Researcher: The binder covers a helical face of a DUF5082 domain-containing protein from Bacillota, where charged and polar side chains surround a few hydrophobic ones. The binder is a nanobody, and numbering is sequential along each chain, with no antibody scheme.

Target: MTEKEYIIHQLYNDISNLENQLRDNHEKIARLKKAESGISNELSELVDHKPLVFDPELTSYTWQGKYAEMFLDIRNGINYAYTGIIQQTEDLLNDISRKISELEAMNTSISNTISSKRSQLAHLKA

Starting design: QVQLVESGGGLVQVGGSLRLSCVVSGSSFGGYIIGWYRQAPGKRREMVADILLSGNTKYAGSVKGRFTISRDNAKKTSYLQMNNVKPEDTGVYYCRLISGGSYWGQGTQVTVSS

Backbone model:
């Protein structure tokens, strides 16, 4: 086996490994997009149903005394927790979007490397 | 204060095309979900298309393959490209943003004529 033939064999192996990584990353992106879509549906539901937390309206002008104030305190606590869940869901969507962007950037770099190695391979075989 | 302004509605012939725009002002366009909804007379408002922060999209079955949603973050604008329109696409089209809450535009009328 000549030194040239050895280099050609290494280029084929490198390209094969990079192509496998591309395929794996595409599958990860597809799964992340499916999760993103499902989580976005849950966010839409959370946002659409938030007004129900405040129904019926109870104000200190309309309702007076110890029990009315205790009810308003509990409702404020529920609103705080509900707002927190919405924020956590939005944070998760942002994290997923960032990961997708990272994988897409990685695949762009891998594709460029494959193109370079294929060009090198073509020159060696000419 | 977040504002959404739809434009590009009007009269379009069956089988024709129309492009709707939604310009977002007041706060960051970095909302997690931008959507297009429509309401025909006497019907409930229904989802048409969503685009997520990643660019991932979702479509109602009735418009899949005919409508395309996109977003241009530099222009703070979402687009709805409506191709091969049908009479049942007639209605008021609304833009929606979900970012800590829900924000709606005032709507733009689309009328499909034969």
């Amino acid at each position: 086996m000549t030194e040239k033939e050895y280099i050609i064999h290494q280029l084929y192996n490198d390209i094969s490994n990079l192509e496998n990584q591309l395929r794996d990353n595409h599958e990860k992106i597809a799964r992340l997009k499916k999760a993103e879509s499902g989580i976005s549906n849950e966010l839409s539901e959370l946002v659409d149903h938030k007004p129900l937390v405040f129904d019926p309206e109870l104000t200190s002008y309309t309702w007076q005394g110890k029990y009315a104030e205790m009810f308003l305190d509990i409702r404020n606590g529920i609103n705080y927790a509900y707002t927190g869940i919405i924020q956590q869901t939005e944070d998760l969507l942002n994290d997923i979007s960032r990961k997708i962007s990272e994988l897409e950037a990685m695949n762009t770099s891998i594709s460029n490397t494959i193109s370079s190695k294929r060009s090198q391979l073509a020159h060696l075989k000419a | 204060q977040v504002q959404l302004v739809e434009s590009g509605g009007g009269l379009v012939q069956v089988g024709g095309s129309l492009r709707l725009s939604c310009v977002v002002s007041g706060s960051s366009f970095g909302g997690y979900i931008i959507g297009w909804y429509r309401q025909a007379p006497g019907k409930r408002r229904e989802m048409v298309a969503d685009i997520l922060l990643s660019g991932n999209t979702k479509y109602a079955g009735s418009v899949k393959g005919r409508f395309t949603i996109s977003r241009d973050n530099a222009k703070k604008t979402s687009y709805l490209q409506m191709n091969n329109v049908k009479p049942e696409d007639t209605g008021v089209y609304y833009c929606r943003l979900i970012s800590g809450g829900s924000y709606w535009g005032q709507g733009t009328q689309v009328t499909v004529s034969s």

How does the nanobody sit?

Modeller: Every structure and binding effect here is a prediction from computation, not a measurement. CDR1 lies against the target's Ser40, Leu43, Glu90 and Leu93. CDR2 meets target residues from Lys33 to Asn41, plus Ser97, while CDR3 reaches Leu43, Ser44, Asp48 and Glu90. Each round is compared with the baseline, the best design so far.

Researcher: What does leucine in place of Ile98, in CDR3, do?

Modeller: The predicted effect is negative, and large. Ile98 rests against the target's Leu43 and Ser44, whereas the variant cannot be placed reliably on the target. Both side chains are hydrophobic and equal in size, so the fit may depend on isoleucine's branch close to the backbone.

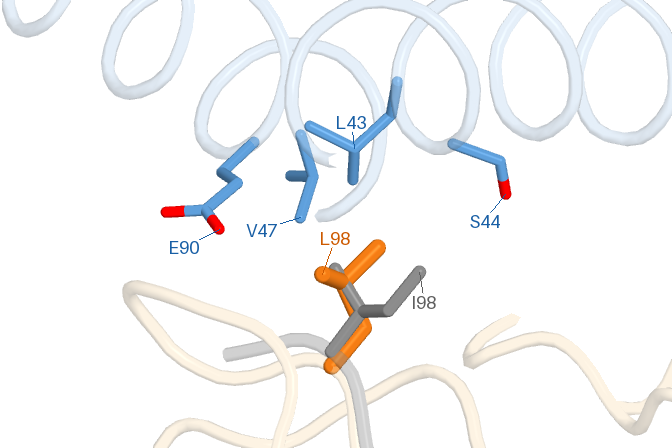
Leucine in place of Ile98 on the baseline pose, near target Leu43, Ser44, Val47 and Glu90, with the old side chain gray, the new one orange and target residues blue. In every panel, a dashed line is a polar contact in that particular model; the description keeps to bonds found in a majority of the models.

Researcher: And histidine in place of Tyr32, in CDR1, with arginine in place of Ile98?

Modeller: Together they have a large negative predicted effect. Tyr32 lies against the target's Glu90 and Leu93, and no dependable pose remains after the change. Histidine offers less ring surface, and arginine brings charge beside the target's Leu43. Either could be responsible.

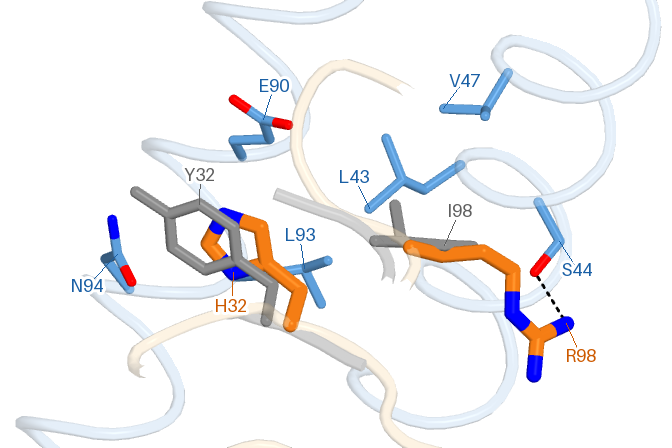
Histidine in place of Tyr32 and arginine in place of Ile98, with target Leu43, Ser44, Glu90 and Leu93.

Researcher: What about valine in place of Ser54, in CDR2?

Modeller: The predicted effect is strongly negative. Ser54 hydrogen-bonds to the target's Glu36, touches its Ser97 and also bonds to that serine through the backbone. The variant's position is uncertain, but valine lacks a hydroxyl and adds bulk, which probably suits this polar spot poorly.

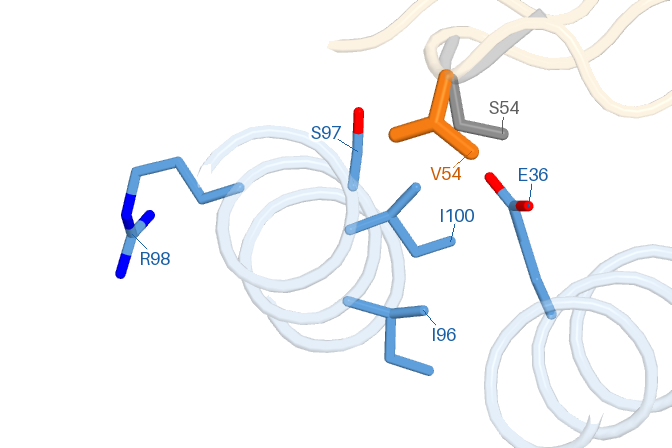
Valine in place of Ser54 on the baseline pose, near target Glu36, Ser97 and Ile100.

Researcher: Suppose CDR3 has tyrosine in place of Arg96 and histidine in place of Ser99.

Modeller: That gives a large negative predicted effect. Arg96 forms a salt bridge with the target's Asp48, while Ser99 only grazes its Glu90. No reliable complex emerges for the variant. Losing the charge pair is a plausible cause, though the histidine may contribute.

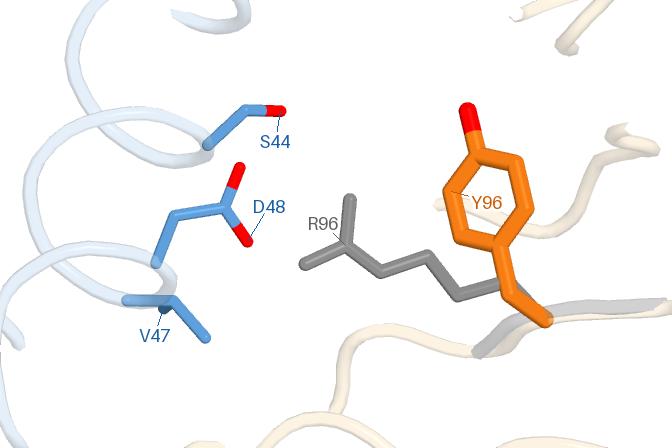
Tyrosine in place of Arg96 on the baseline pose, near target Ser44, Val47 and Asp48.

Researcher: How does serine in place of Leu52, in CDR2, fare with alanine in place of Ser99?

Modeller: The predicted effect is negative by a wide margin. Leu52 covers the target's Glu36 and Ser40, and the variant has no settled pose. Serine could leave a gap there, but this round cannot separate that from the lost hydroxyl at binder position 99.

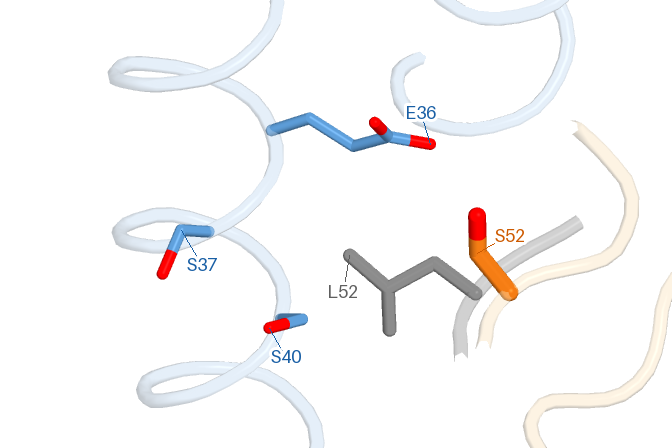
Serine in place of Leu52 on the baseline pose, near target Glu36, Ser37 and Ser40.

Researcher: What follows from serine in place of Arg96 and alanine in place of Gly100, both in CDR3?

Modeller: A large negative predicted effect, with no trustworthy pose. Serine cannot reproduce the salt bridge to the target's Asp48. Gly100 hydrogen-bonds to the target's Glu90 through its backbone, and alanine may restrict the loop shape behind that bond. The two explanations remain entangled.

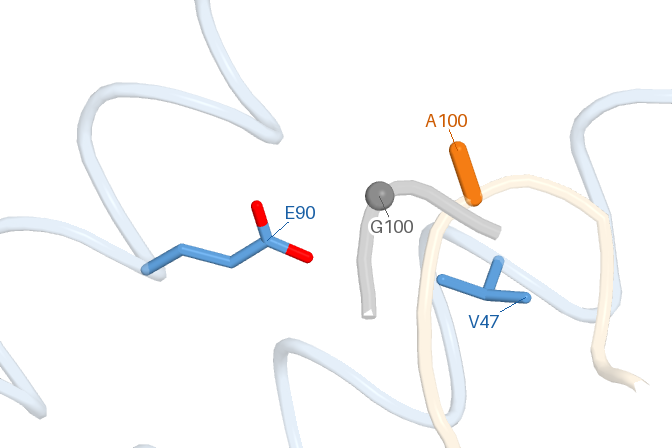
Alanine in place of Gly100 on the baseline pose, near target Val47 and Glu90.

Researcher: Take phenylalanine in place of Leu52 with arginine in place of Lys58, both in CDR2.

Modeller: For this pair the predicted effect is sharply negative. Lys58 touches the target's Ser37 and hydrogen-bonds to its Ser40 and Asn41, next to the patch under Leu52. The variant's placement is unresolved. Both new side chains are larger, so crowding by either is possible.

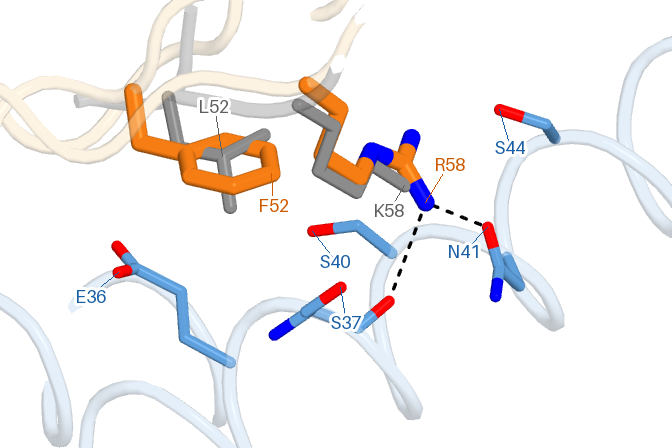
Phenylalanine in place of Leu52 and arginine in place of Lys58, with target Glu36, Ser37, Ser40 and Asn41.

Researcher: And lysine in place of Leu52?

Modeller: The predicted effect is negative. Lysine still lies against the target's Glu36 and Ser40, but forms no salt bridge. Binder Asn56 gains a hydrogen bond to target Ser37, while binder Ile33, Leu53 and Lys58 lose their links to target Leu43, Ser97 and Ser40, respectively. Leucine's compact shape may seat its neighbours better.

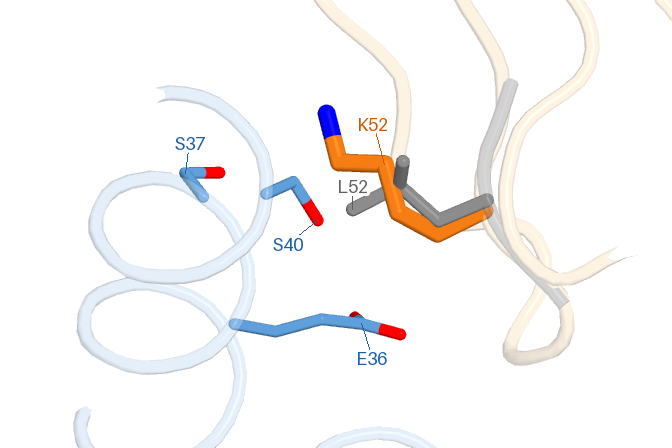
Lysine in place of Leu52, with target Glu36, Ser37 and Ser40.

Researcher: What about phenylalanine in place of Leu52 with glycine in place of Ser54?

Modeller: Here the predicted effect is large and negative, and the pose is undetermined. The ring may be too bulky over the target's Ser40, while glycine gives up the hydroxyl facing its Glu36. Neither replacement can be singled out.

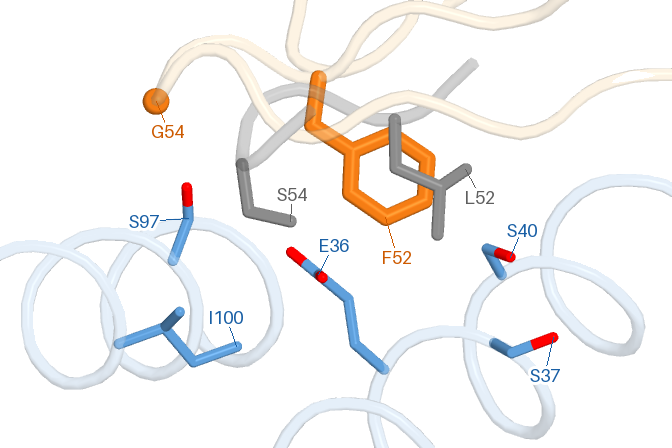
Phenylalanine in place of Leu52 and glycine in place of Ser54, with target Glu36, Ser40 and Ser97.

Researcher: What does asparagine in place of Ser102, in CDR3, do?

Modeller: Its predicted effect is positive. Serine only brushes the target's Val47, whereas asparagine rests against it, and binder Ile98 now reaches that valine too. The longer, neutral side chain seems to help cover this hydrophobic spot. Asn102 joins the baseline.

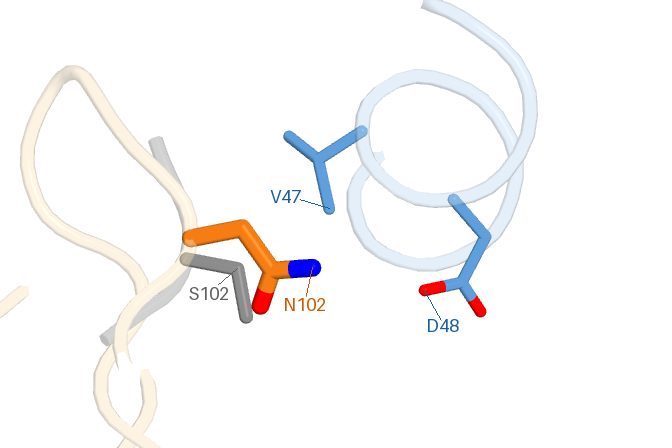
Asparagine in place of Ser102, with target Val47 and Asp48.

Researcher: And glutamate in place of Asn56, in CDR2?

Modeller: The predicted effect is heavily negative. Asn56 touches the target's Lys33 and hydrogen-bonds to its backbone and to target Glu36. Glutamate keeps touching Lys33 and forms a salt bridge with it, but loses both hydrogen bonds. Binder Tyr32 gains contact with target Asn94, and binder Ser54 stops resting on target Ser97. An acid near Glu36 may cost more than the salt bridge returns.

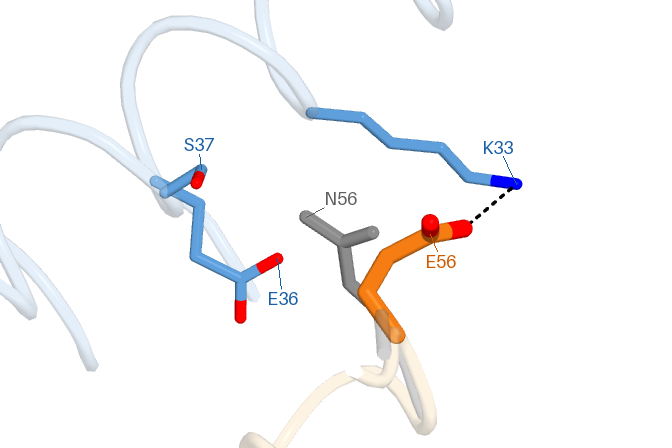
Glutamate in place of Asn56, with target Lys33, Glu36 and Ser37.

Researcher: How about isoleucine in place of Asn56?

Modeller: The predicted effect is negative and large, with no dependable pose to inspect. Like glutamate, isoleucine has no side-chain hydrogen-bond donor. Both results suggest that a small, neutral amide suits the spot by the target's Lys33 and Glu36.

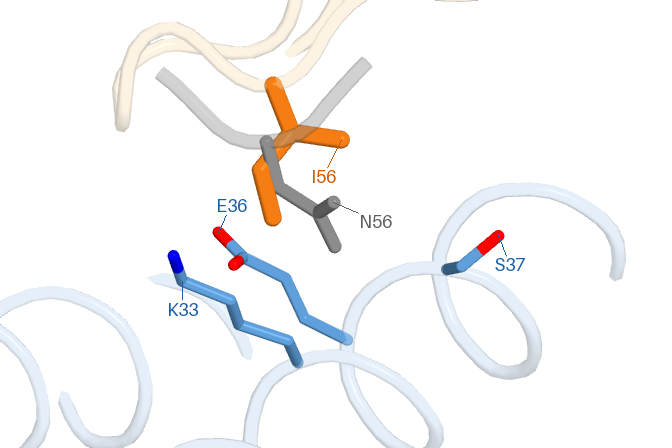
Isoleucine in place of Asn56, with target Lys33, Glu36 and Ser37.

Researcher: What happens with asparagine in place of Ser54?

Modeller: It has a strongly negative predicted effect. Serine bonds to the target's Glu36 while nestling against its Ser97, and the variant cannot be positioned with confidence. Asparagine can hydrogen-bond, so polarity alone seems insufficient. As with valine, size may be the obstacle.

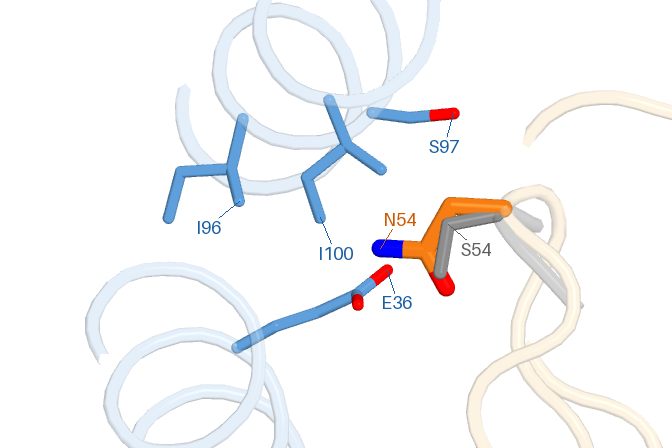
Asparagine in place of Ser54 on the baseline pose, near target Glu36, Ser97 and Ile100.

Researcher: And serine in place of Leu52, by itself?

Modeller: Alone, it has a large negative predicted effect and leaves no reliable pose. It therefore needs no accompanying change at binder position 99 to do harm. Serine is probably too small and polar to cover the target's Glu36 and Ser40 as leucine does.

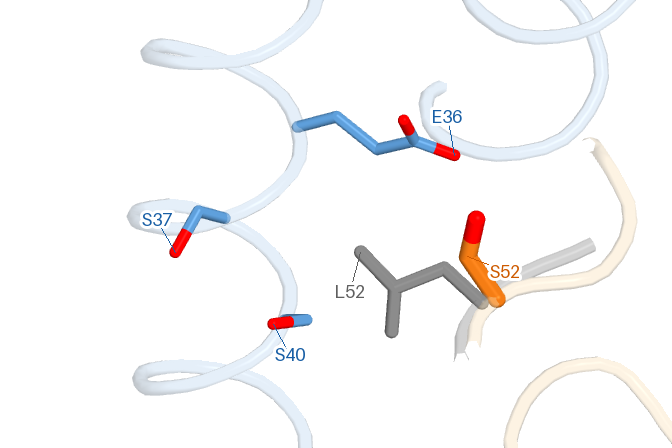
Serine in place of Leu52 on the baseline pose, beside target Glu36, Ser37 and Ser40.

Researcher: What about aspartate in place of Asn102?

Modeller: The predicted effect is negative. Aspartate keeps the contact with the target's Val47 but puts a negative charge near its Asp48, and binder Asn56 loses touch with target Lys33. Since the two side chains are nearly the same shape, repulsion is the likely reason.

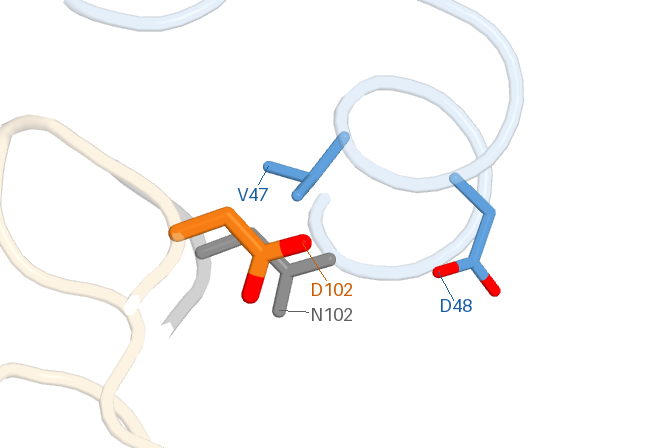
Aspartate in place of Asn102, with target Val47 and Asp48.

Researcher: How does tyrosine in place of Gly100 fare?

Modeller: The predicted effect is steeply negative. Tyrosine keeps the backbone bond to the target's Glu90, lies against its Gln87 and Glu90, and hydrogen-bonds to its Asp91. In CDR2, however, Ser54 stops resting on target Ser97, and Asn56 loses its contact with target Lys33 and its bond to target Glu36. Accommodating the ring may shift the whole binder.

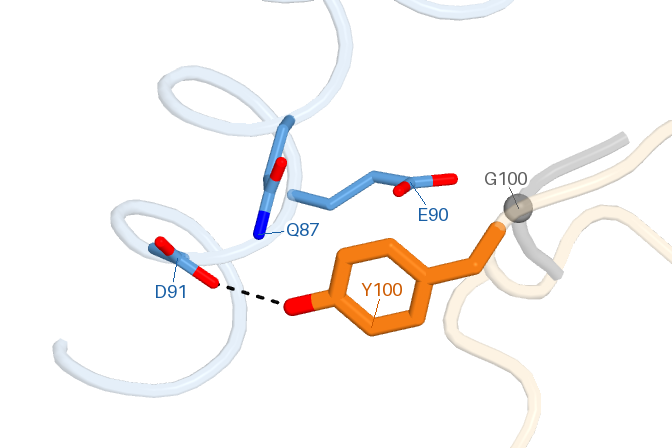
Tyrosine in place of Gly100, with target Gln87, Glu90 and Asp91.

Researcher: And arginine in place of Lys58, by itself?

Modeller: On its own, the predicted effect is positive. Lysine hydrogen-bonds to the target's Ser40 and Asn41. Arginine keeps Asn41 and trades Ser40 for Ser37, including its backbone, probably helped by having more donors. Binder Tyr32 gains contact with target Leu43 and Asn94, hydrogen-bonding to the latter, although binder Ile33 leaves Leu43 and Asn56 loses its bond to target Glu36.

Arg58 enters the baseline. This points to phenylalanine as the trouble in the earlier pairing, though that baseline differs.

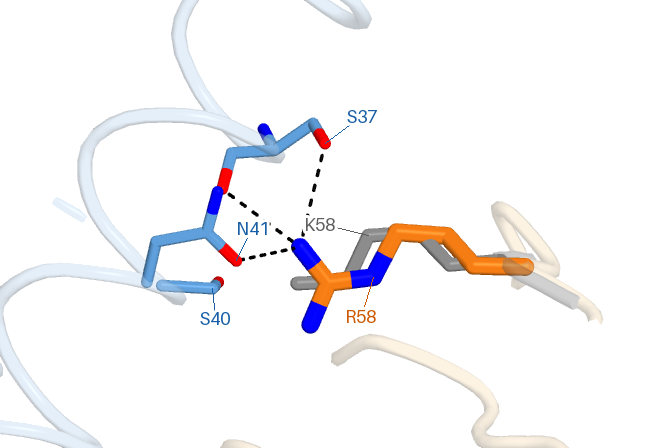
Arginine in place of Lys58, with target Ser37, Ser40 and Asn41.

Researcher: What about tyrosine in place of Phe29, in CDR1, with phenylalanine in place of Gly101, in CDR3?

Modeller: The pair has a positive predicted effect, and both stay in the baseline. Position 29 has no consistent contact with the target before or after. Gly101 has none either, and phenylalanine there only skims the target's Val47. The contacts do not explain the gain, and neither replacement can take the credit.

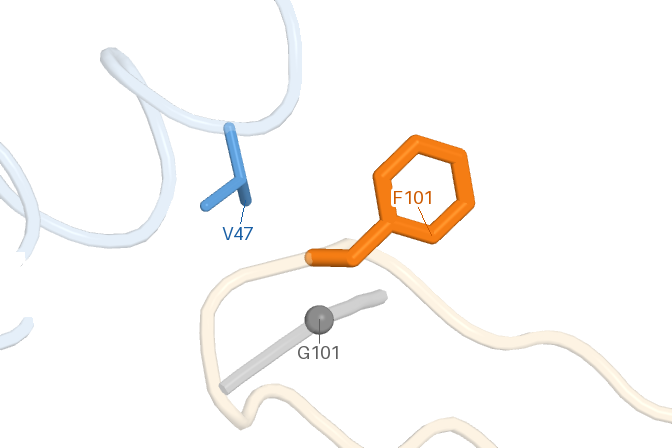
Phenylalanine in place of Gly101, with target Val47.

Researcher: Which design is best overall?

Modeller: The one carrying Tyr29, Arg58, Phe101 and Asn102. Its predicted binding is far better than the starting design's, and its interface is modelled with confidence.

Final design: QVQLVESGGGLVQVGGSLRLSCVVSGSSYGGYIIGWYRQAPGKRREMVADILLSGNTRYAGSVKGRFTISRDNAKKTSYLQMNNVKPEDTGVYYCRLISGFNYWGQGTQVTVSS

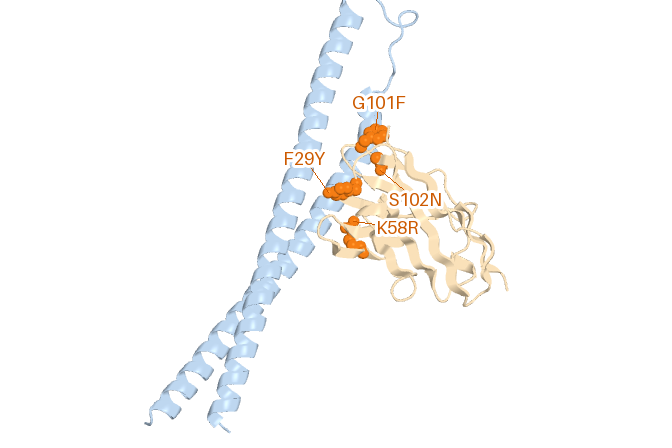
The whole final complex, with the target pale blue, the binder pale orange and side chains that differ from the start as orange spheres.

Researcher: So what does this target want from a binder?

Modeller: The predictions favor closely fitting side chains. In CDR2, that means leucine at 52 over the target's Glu36 and Ser40, a small hydroxyl at 54 bonding to its Glu36, a neutral amide at 56 beside its Lys33, and arginine at 58 bonding to its Ser37 and Asn41.

In CDR3, they favor isoleucine at 98 against the target's Leu43, Ser44 and Val47, and glycine at 100 with its backbone bond to target Glu90. Asparagine suits 102, where it covers target Val47 and, in the final design, hydrogen-bonds to target Asp48. Binder Arg96, paired with that aspartate, and Tyr32, spanning target Leu43, Glu90, Leu93 and Asn94, also look worth keeping, though each is replaced only alongside another residue.

The predictions disfavor acids at binder positions 56 and 102, isoleucine at 56, serine or lysine at 52, extra bulk at 54 or 100, and even leucine at 98. They also warn against adding a local contact at the expense of the fit elsewhere.